Interviewer: What chemical problem does this site pose?

Designer: The target, an ACB domain-containing protein from Planctomycetota, or possibly one domain of it, presents a long helical surface where aromatic and aliphatic side chains lie among charged ones. A binder has to cover the oily parts without stranding charges away from water. All the structures and effects we discuss are computed predictions, evaluated at the interface rather than measured.

Interviewer: The target sequence is: MSTIESRAKFIQAAKKLMADWQQAQEEWRDDNCRQFDKKYMAPLESSIRSAALAMERMQTILESAQQDCADSTGS

The starting minibinder, 88 residues in three helices, is: HDPSDIIKLISSIAIIIEPAAKNGKINPKIAEKALELIEEKFENLLKALEKSNPKDKKSKKKAKKILKKNAIDFKTALSDFFEALSKQ

This is the structural model for those sequences.
């Protein structure tokens, strides 16, 4: 499985988690849920998004390193 | 059960992944540790959910099931990413 494909799976899992969580909040609508969402789920979503960006940045670094290696050989 | 624990997890993943990407491979022990940290952070999240005192126990149980299932999907996707990085 490529880094592109595996990153896409990570993003898909993130979207599914947030959609499932949003649906669960429709059934769990008290202050405890709001506090849990604020303290845990919202920061988790932000952290997952940052991880996805880091994964994309790693893909770009790998692509640049591969190009640099080919270029440094005199192409 | 601190929200900063999850942020620290993401920072730890970035710290581990970025050097490995520059070298064109990832140390298997470092990748294994990153996956363990993700699992630990989701377990802490589930413990925090259990400590929540919702009026509807059915909705809490459903939320717990959702978090457990999606934690597996995240761990699997990240494991596949680390494996792909090591193969390049």
């Amino acid at each position: 499985m490529s880094t592109i494909e595996s990153r896409a799976k990570f993003i898909q899992a993130a979207k599914k988690l947030m959609a499932d969580w949003q649906q669960a909040q429709e059934e769990w609508r008290d202050d405890n849920c709001r506090q849990f969402d604020k303290k845990y789920m919202a920061p988790l979503e932000s952290s997952i998004r940052s991880a996805a960006l880091a994964m994309e940045r790693m893909q770009t670094i790998l692509e640049s390193a591969q190009q640099d290696c080919a270029d440094s050989t005199g192409s | 059960h601190d929200p900063s624990d999850i942020i620290k997890l993401i920072s730890s993943i970035a710290i581990i992944i970025e050097p490995a990407a520059k070298n064109g491979k990832i140390n298997p022990k470092i990748a294994e540790k990153a996956l363990e940290l993700i699992e630990e952070k989701f377990e802490n999240l589930l413990k925090a959910l259990e400590k929540s005192n919702p009026k509807d126990k059915k909705s809490k149980k459903k939320a717990k099931k959702i978090l457990k299932k999606n934690a597996i999907d995240f761990k699997t996707a990240l494991s596949d990413f680390f494996e792909a990085l090591s193969k390049q």

Each variant is made from the template, the best design so far. What does K22D/L45E/L78M do in the binder?

Designer: L45 rests against target F36 and Y40, while K22 grazes target I61 and L78 grazes target F10 and M55. The variant is predicted to destabilize the complex. No reliable bound arrangement emerges. A carboxylate beside two aromatic rings may be costly, but the three mutations can't be separated.

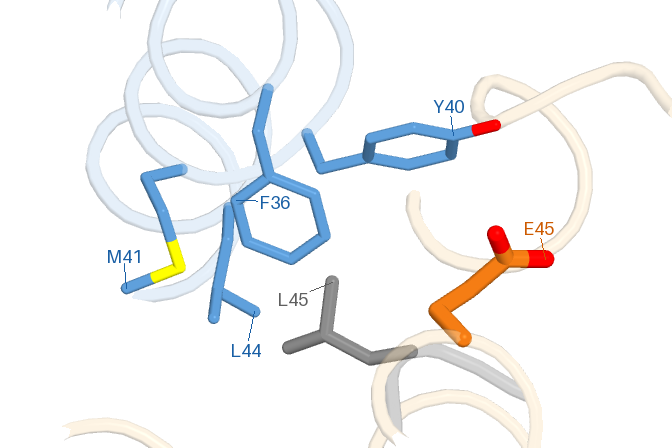
L45E overlaid on the template's pose, with the old side chain gray, the new one orange, and target F36, Y40, M41 and L44 blue. These views use one predicted model apiece and draw its polar contacts as dashes; the text goes by what most predictions agree on, which may be fewer bonds.

Interviewer: And D5L?

Designer: D5, in helix 1, has no lasting contact with the target. The result is a predicted loss, with the binder's placement uncertain. The contacts don't explain why.

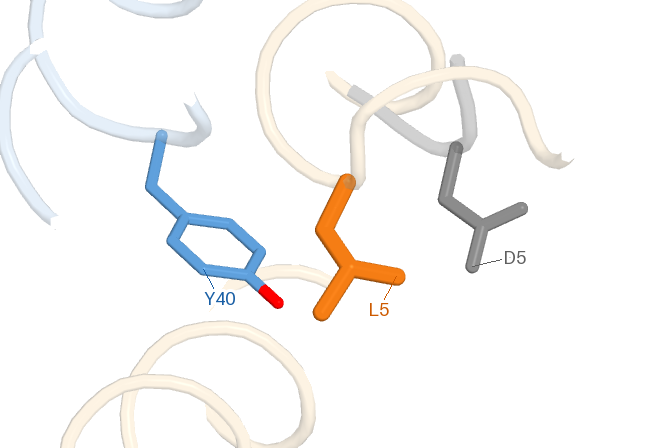
D5L overlaid on the template's pose, near target Y40.

Interviewer: What about E18D/N53Y?

Designer: E18 lies against target M58, and loop residue N53 makes a backbone hydrogen bond to target N32. This pair is predicted to destabilize the complex, and yields no trustworthy pose. Aspartate's shorter reach or tyrosine's bulk could be responsible.

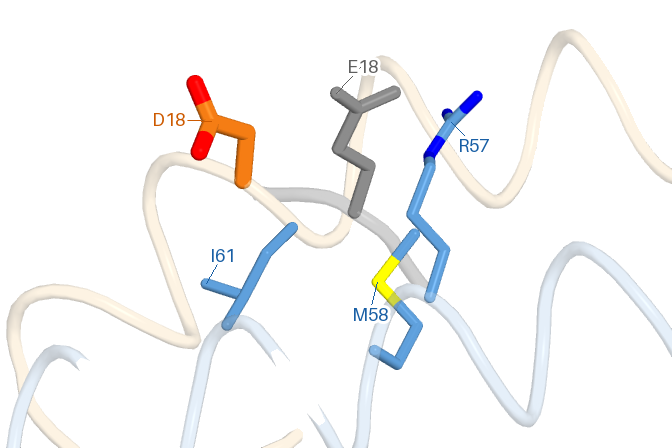
E18D overlaid on the template's pose, with target R57, M58 and I61.

Interviewer: How does K41T/N53K/A77S fare?

Designer: K41 has no steady partner, N53 bonds to target N32, and A77 sits against target K9 and F10. Together the mutations give a predicted gain, so this becomes the template. T41 brushes target L44, while K53 and S77 keep the earlier contacts. Helix 1 gains packing on target Y40, L44 and A54, though some is lost elsewhere. The binder may seat better, but no single mutation can take credit.

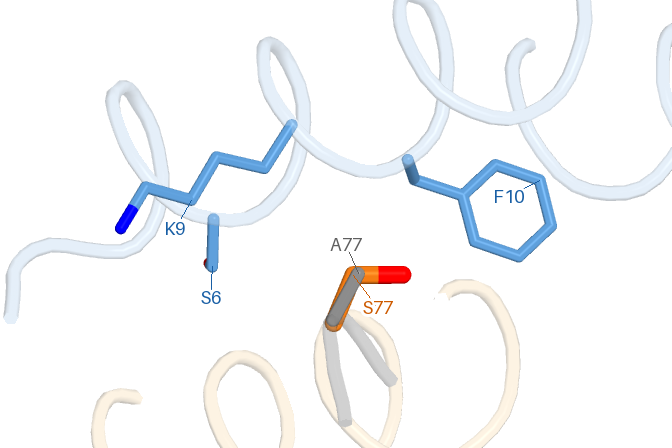
A77S beside target S6, K9 and F10.

Interviewer: What happens with I6L?

Designer: I6 leans on target Y40. Predicted stability is essentially unchanged, so isoleucine stays. Leucine meets the same ring, suggesting that either shape serves.

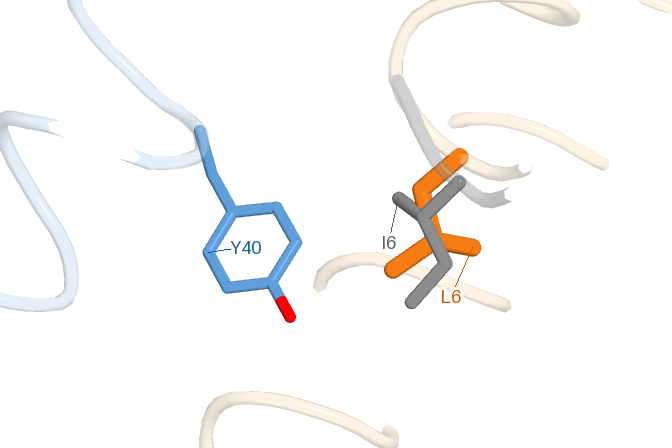
I6L beside target Y40.

Interviewer: And E18I/L45K/F81A?

Designer: In this template E18 forms a salt bridge with target R57, L45 touches target Y40, and F81 spans target T3, M55, M58 and Q59. The predicted loss is large, and no dependable pose remains. Removing a charge pair and two hydrophobic side chains probably weakens several parts of the interface at once.

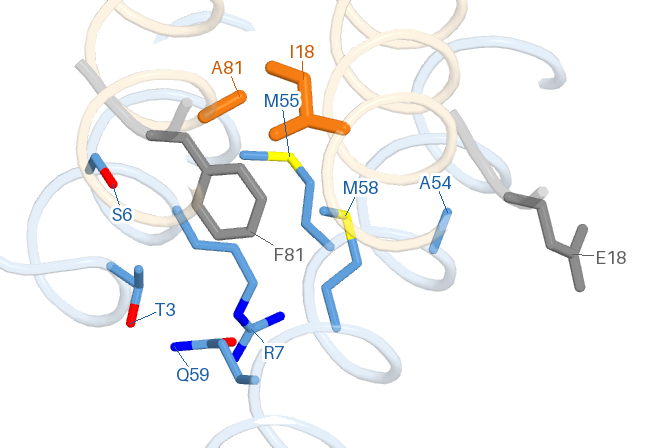
F81A and E18I overlaid on the template's pose, with target T3, A54, M55, M58 and Q59.

Interviewer: What does F74L do?

Designer: F74, in helix 3, contacts target F10, A13, A14, L17 and I48. Leucine is predicted to stabilize the complex and is carried forward. It reaches only the first three, while binder D80 gains a salt bridge with target K9. Perhaps the smaller side chain lets the helices settle together more comfortably.

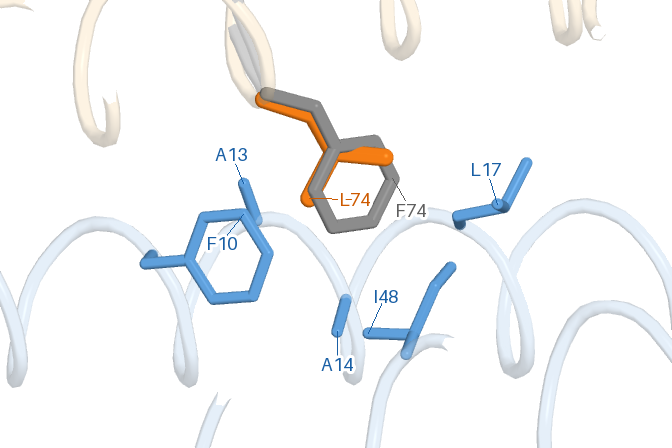
F74L among target F10, A13, A14, L17 and I48.

Interviewer: How about E18L/L45R/L74M?

Designer: E18 pairs with target R57, L45 meets target Y40, and L74 covers target F10, A13 and A14. This comes out as a predicted loss. M74 adds target I48, and R45 lies along target Y40 and L44, hydrogen bonding to the tyrosine's backbone. But L18 has no steady partner, and helix 1 sheds other contacts, which may outweigh those additions.

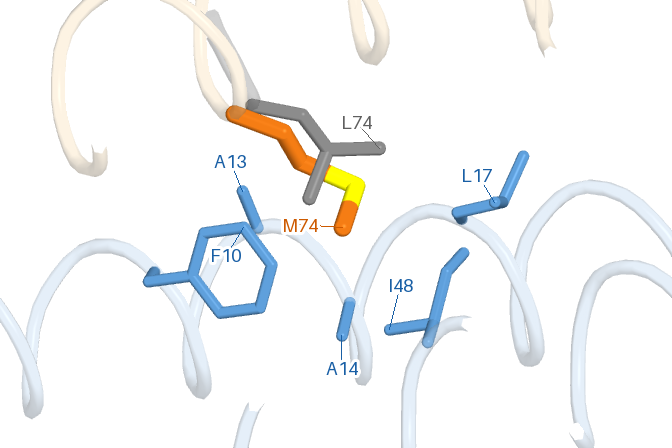
L74M among target F10, A13, A14, L17 and I48.

Interviewer: And K53Q/P54M, in the loop?

Designer: K53 bonds through its backbone to target N32, and P54 rests on target W28. The prediction is about level, so the template stands. Both contacts survive, as seems reasonable for a backbone bond and a swap between nonpolar residues.

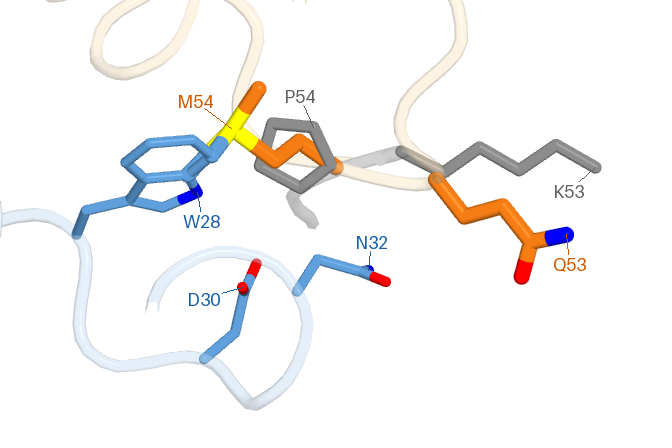
P54M and K53Q near target W28, D30 and N32.

Interviewer: What comes of N70A?

Designer: N70 touches target L17 and hydrogen bonds to both its backbone and target D20. Alanine brings a predicted gain and joins the template. It keeps the L17 packing without either bond, and binder K69 now lies against target K16. Those bonds may not have repaid the cost of taking an amide out of water.

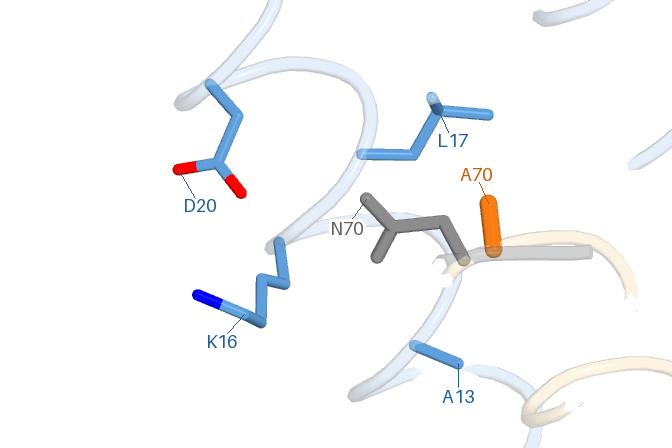
N70A beside target A13, K16, L17 and D20.

Interviewer: What about S59T/S77N/A84E?

Designer: S59 contacts target W28, S77 target K9 and F10, and A84 target S2 and T3. There is no clear predicted change, and none is kept. Those contacts persist and N77 adds a hydrogen bond to target K9's backbone, while binder K55 loses one to target D30. The effects may cancel.

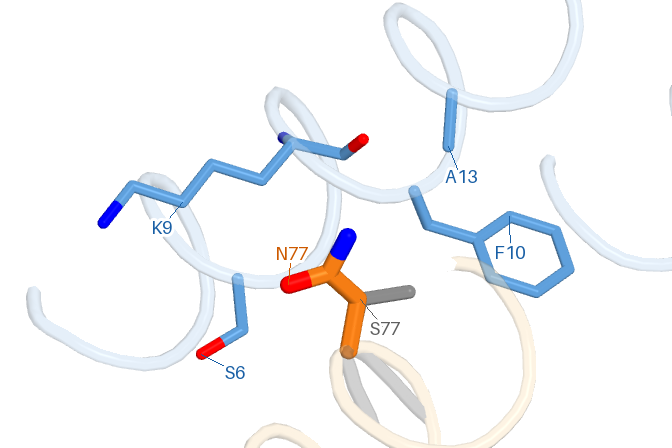
S77N beside target S6, K9, F10 and A13.

Interviewer: And F81H/L85Q?

Designer: F81 nestles among target T3, R7, M55, M58 and Q59, and L85 against target T3, M58 and L62. The pair is predicted to destabilize the complex. H81 hydrogen bonds to target S6, but neither new residue holds M58, and Q85 also gives up L62. Polar groups probably cover this oily patch poorly.

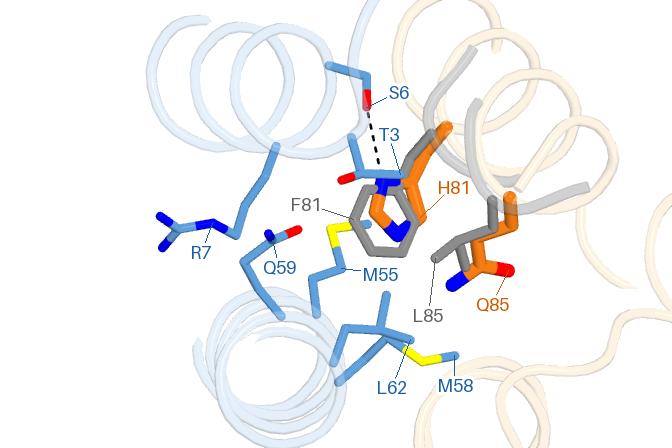
F81H and L85Q with target T3, S6, M55, M58 and L62.

Interviewer: How does D2F/A48I turn out?

Designer: D2 has no steady contact, and A48, in helix 2, touches target Y40. The variant is predicted to stabilize the complex, and both mutations enter the template. I48 reaches target F36 as well as Y40, while F2 finds no lasting partner. Fuller coverage of the rings is a plausible cause, although helix 1 contacts also shift and neither mutation is tested alone.

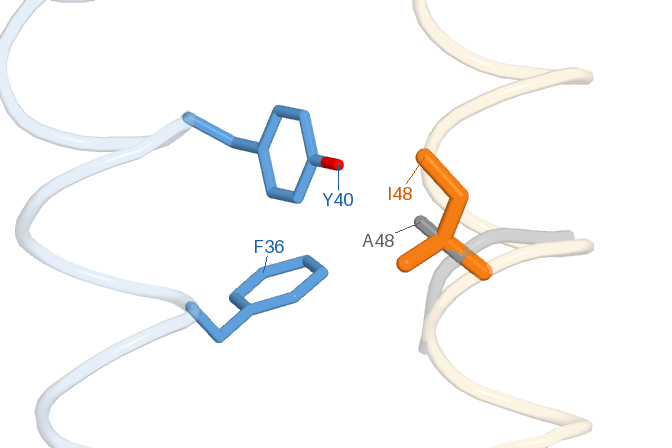
A48I beside target F36 and Y40.

Interviewer: What does F82E do?

Designer: F82 lies against target M58. A predicted loss follows. Glutamate makes no steady contact, presumably because it favors water over methionine's nonpolar side chain.

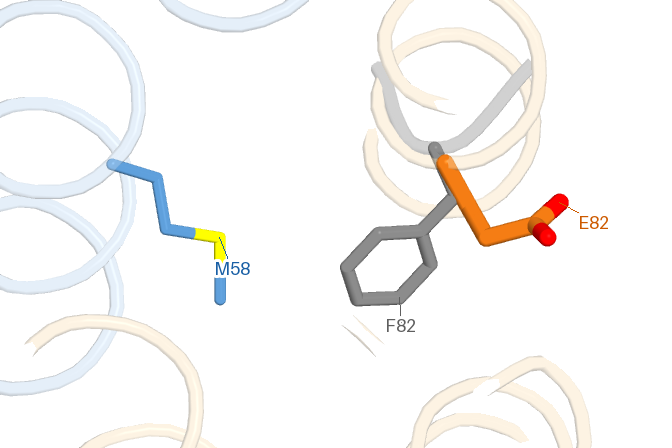
F82E near target M58.

Interviewer: And A14F/K25R/Q88E?

Designer: Binder A14 fits against target S50 and A51. K25 only skims target L62, and Q88 skims target T3 and Q66. Together the mutations are predicted to destabilize the complex. F14 meets target A54 instead, R25 has no steady partner, and E88 hydrogen bonds to target T3. Helix 1 contacts rearrange, so the ring may be too bulky, though its effect isn't isolated.

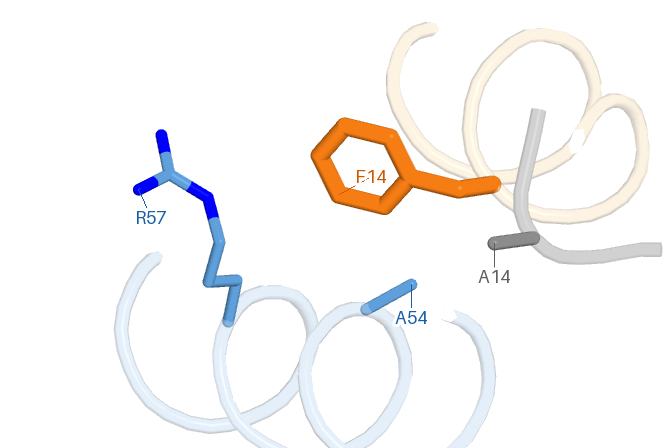
A14F near target A54 and R57, with the old binder overlaid on the new pose.

Interviewer: What happens with L49E?

Designer: L49 bridges target W28 and F36. The mutation gives a predicted loss. Glutamate retains F36 but lets go of W28, suggesting that this aromatic pair prefers a hydrocarbon neighbor.

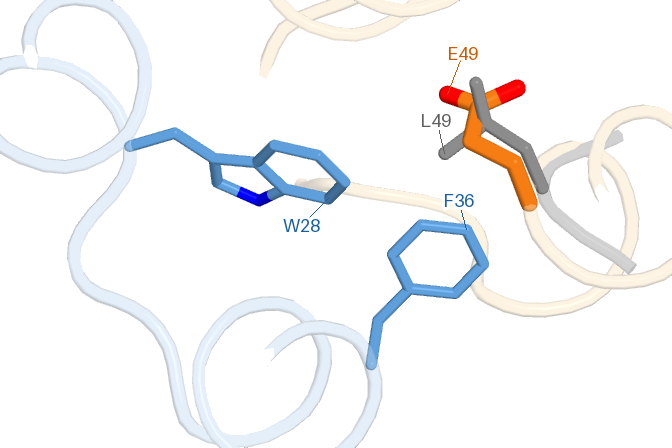
L49E beside target W28 and F36.

Interviewer: How about A14T/L74F?

Designer: Binder A14 touches target S50 and A51, and L74 touches the target's F10, A13 and A14. This combination is predicted to destabilize the complex. T14 only grazes S50, while F74 regains target L17 and I48. That fits the earlier preference for leucine, although threonine's branched side chain could contribute.

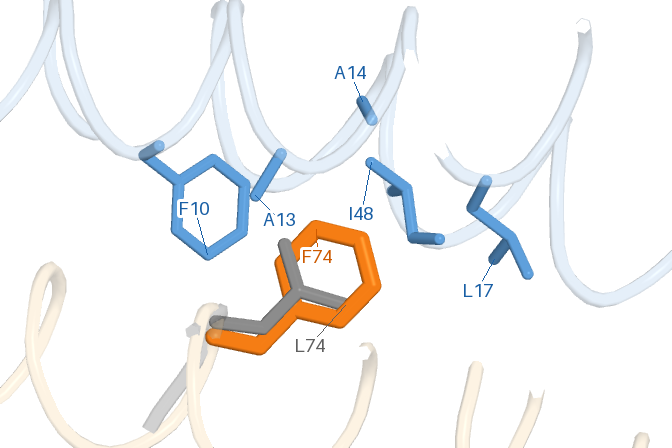
L74F among target F10, A13, A14, L17 and I48.

Interviewer: What about F81Q?

Designer: F81 still contacts target T3, R7, M55, M58 and Q59. Glutamine produces a predicted loss. It holds only the two methionines, probably lacking the breadth to replace the ring.

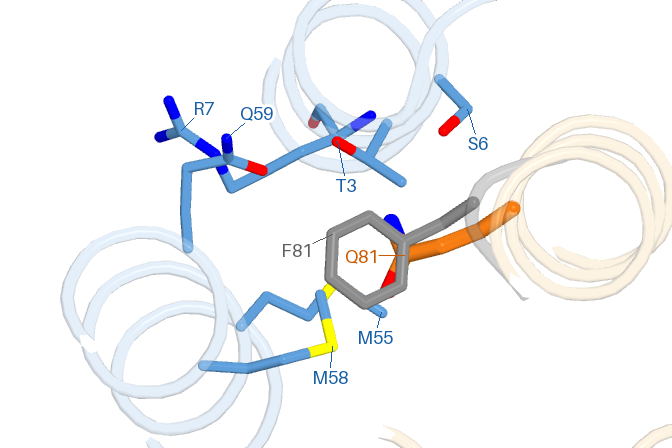
F81Q among target T3, R7, M55, M58 and Q59.

Interviewer: And F81I?

Designer: It replaces the same ring, with the same partners, and is also predicted to destabilize the complex. Isoleucine touches target S6, R7, M55 and M58 but misses T3 and Q59. Being hydrophobic seems insufficient here, so size and flatness probably matter.

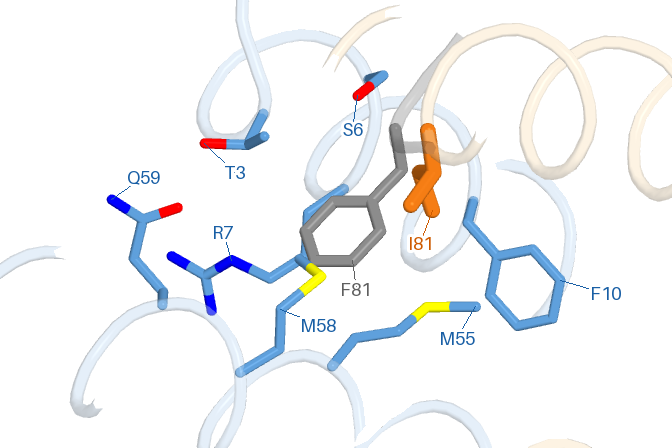
F81I among target T3, S6, R7, M55, M58 and Q59.

Interviewer: Which design is best overall?

Designer: The one carrying D2F/K41T/A48I/N53K/N70A/F74L/A77S, a large predicted gain over the start, with a confidently modelled interface. Its sequence is: HFPSDIIKLISSIAIIIEPAAKNGKINPKIAEKALELIEETFENLLKILEKSKPKDKKSKKKAKKILKKAAIDLKTSLSDFFEALSKQ

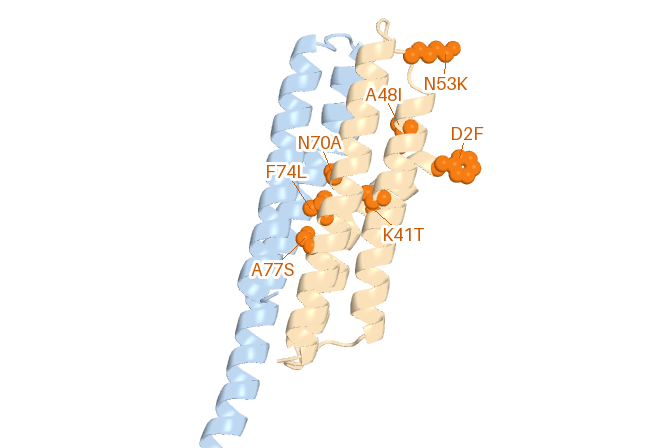
The whole final complex, with the target pale blue, the binder pale orange, and side chains that differ from the start as orange spheres.

Interviewer: So what does this target want from a binder?

Designer: The predictions favor nonpolar side chains sized to each patch. Around target M55 and M58, they favor phenylalanine at binder positions 81 and 82, with L78 and L85 alongside. Against target F10, A13, A14 and L17, smaller residues do better: leucine at binder position 74 and alanine at 70, each supported by a single mutation. The target's aromatic W28, F36 and Y40 suit the binder's aliphatic L45, I48 and L49.

On binder helix 1, I6, I10 and I17 extend the packing. The predictions also lean toward a small residue at 14 and a glutamate at 18 that reaches target R57, though that evidence, like the evidence for 45 and 48, comes from combined mutations.

They disfavor charges at binder positions 49 and 82, and probably 45, and every tested replacement for F81. Extra contacts or hydrogen bonds don't reliably bring a predicted gain, particularly when they come at the expense of well-fitted hydrophobic packing.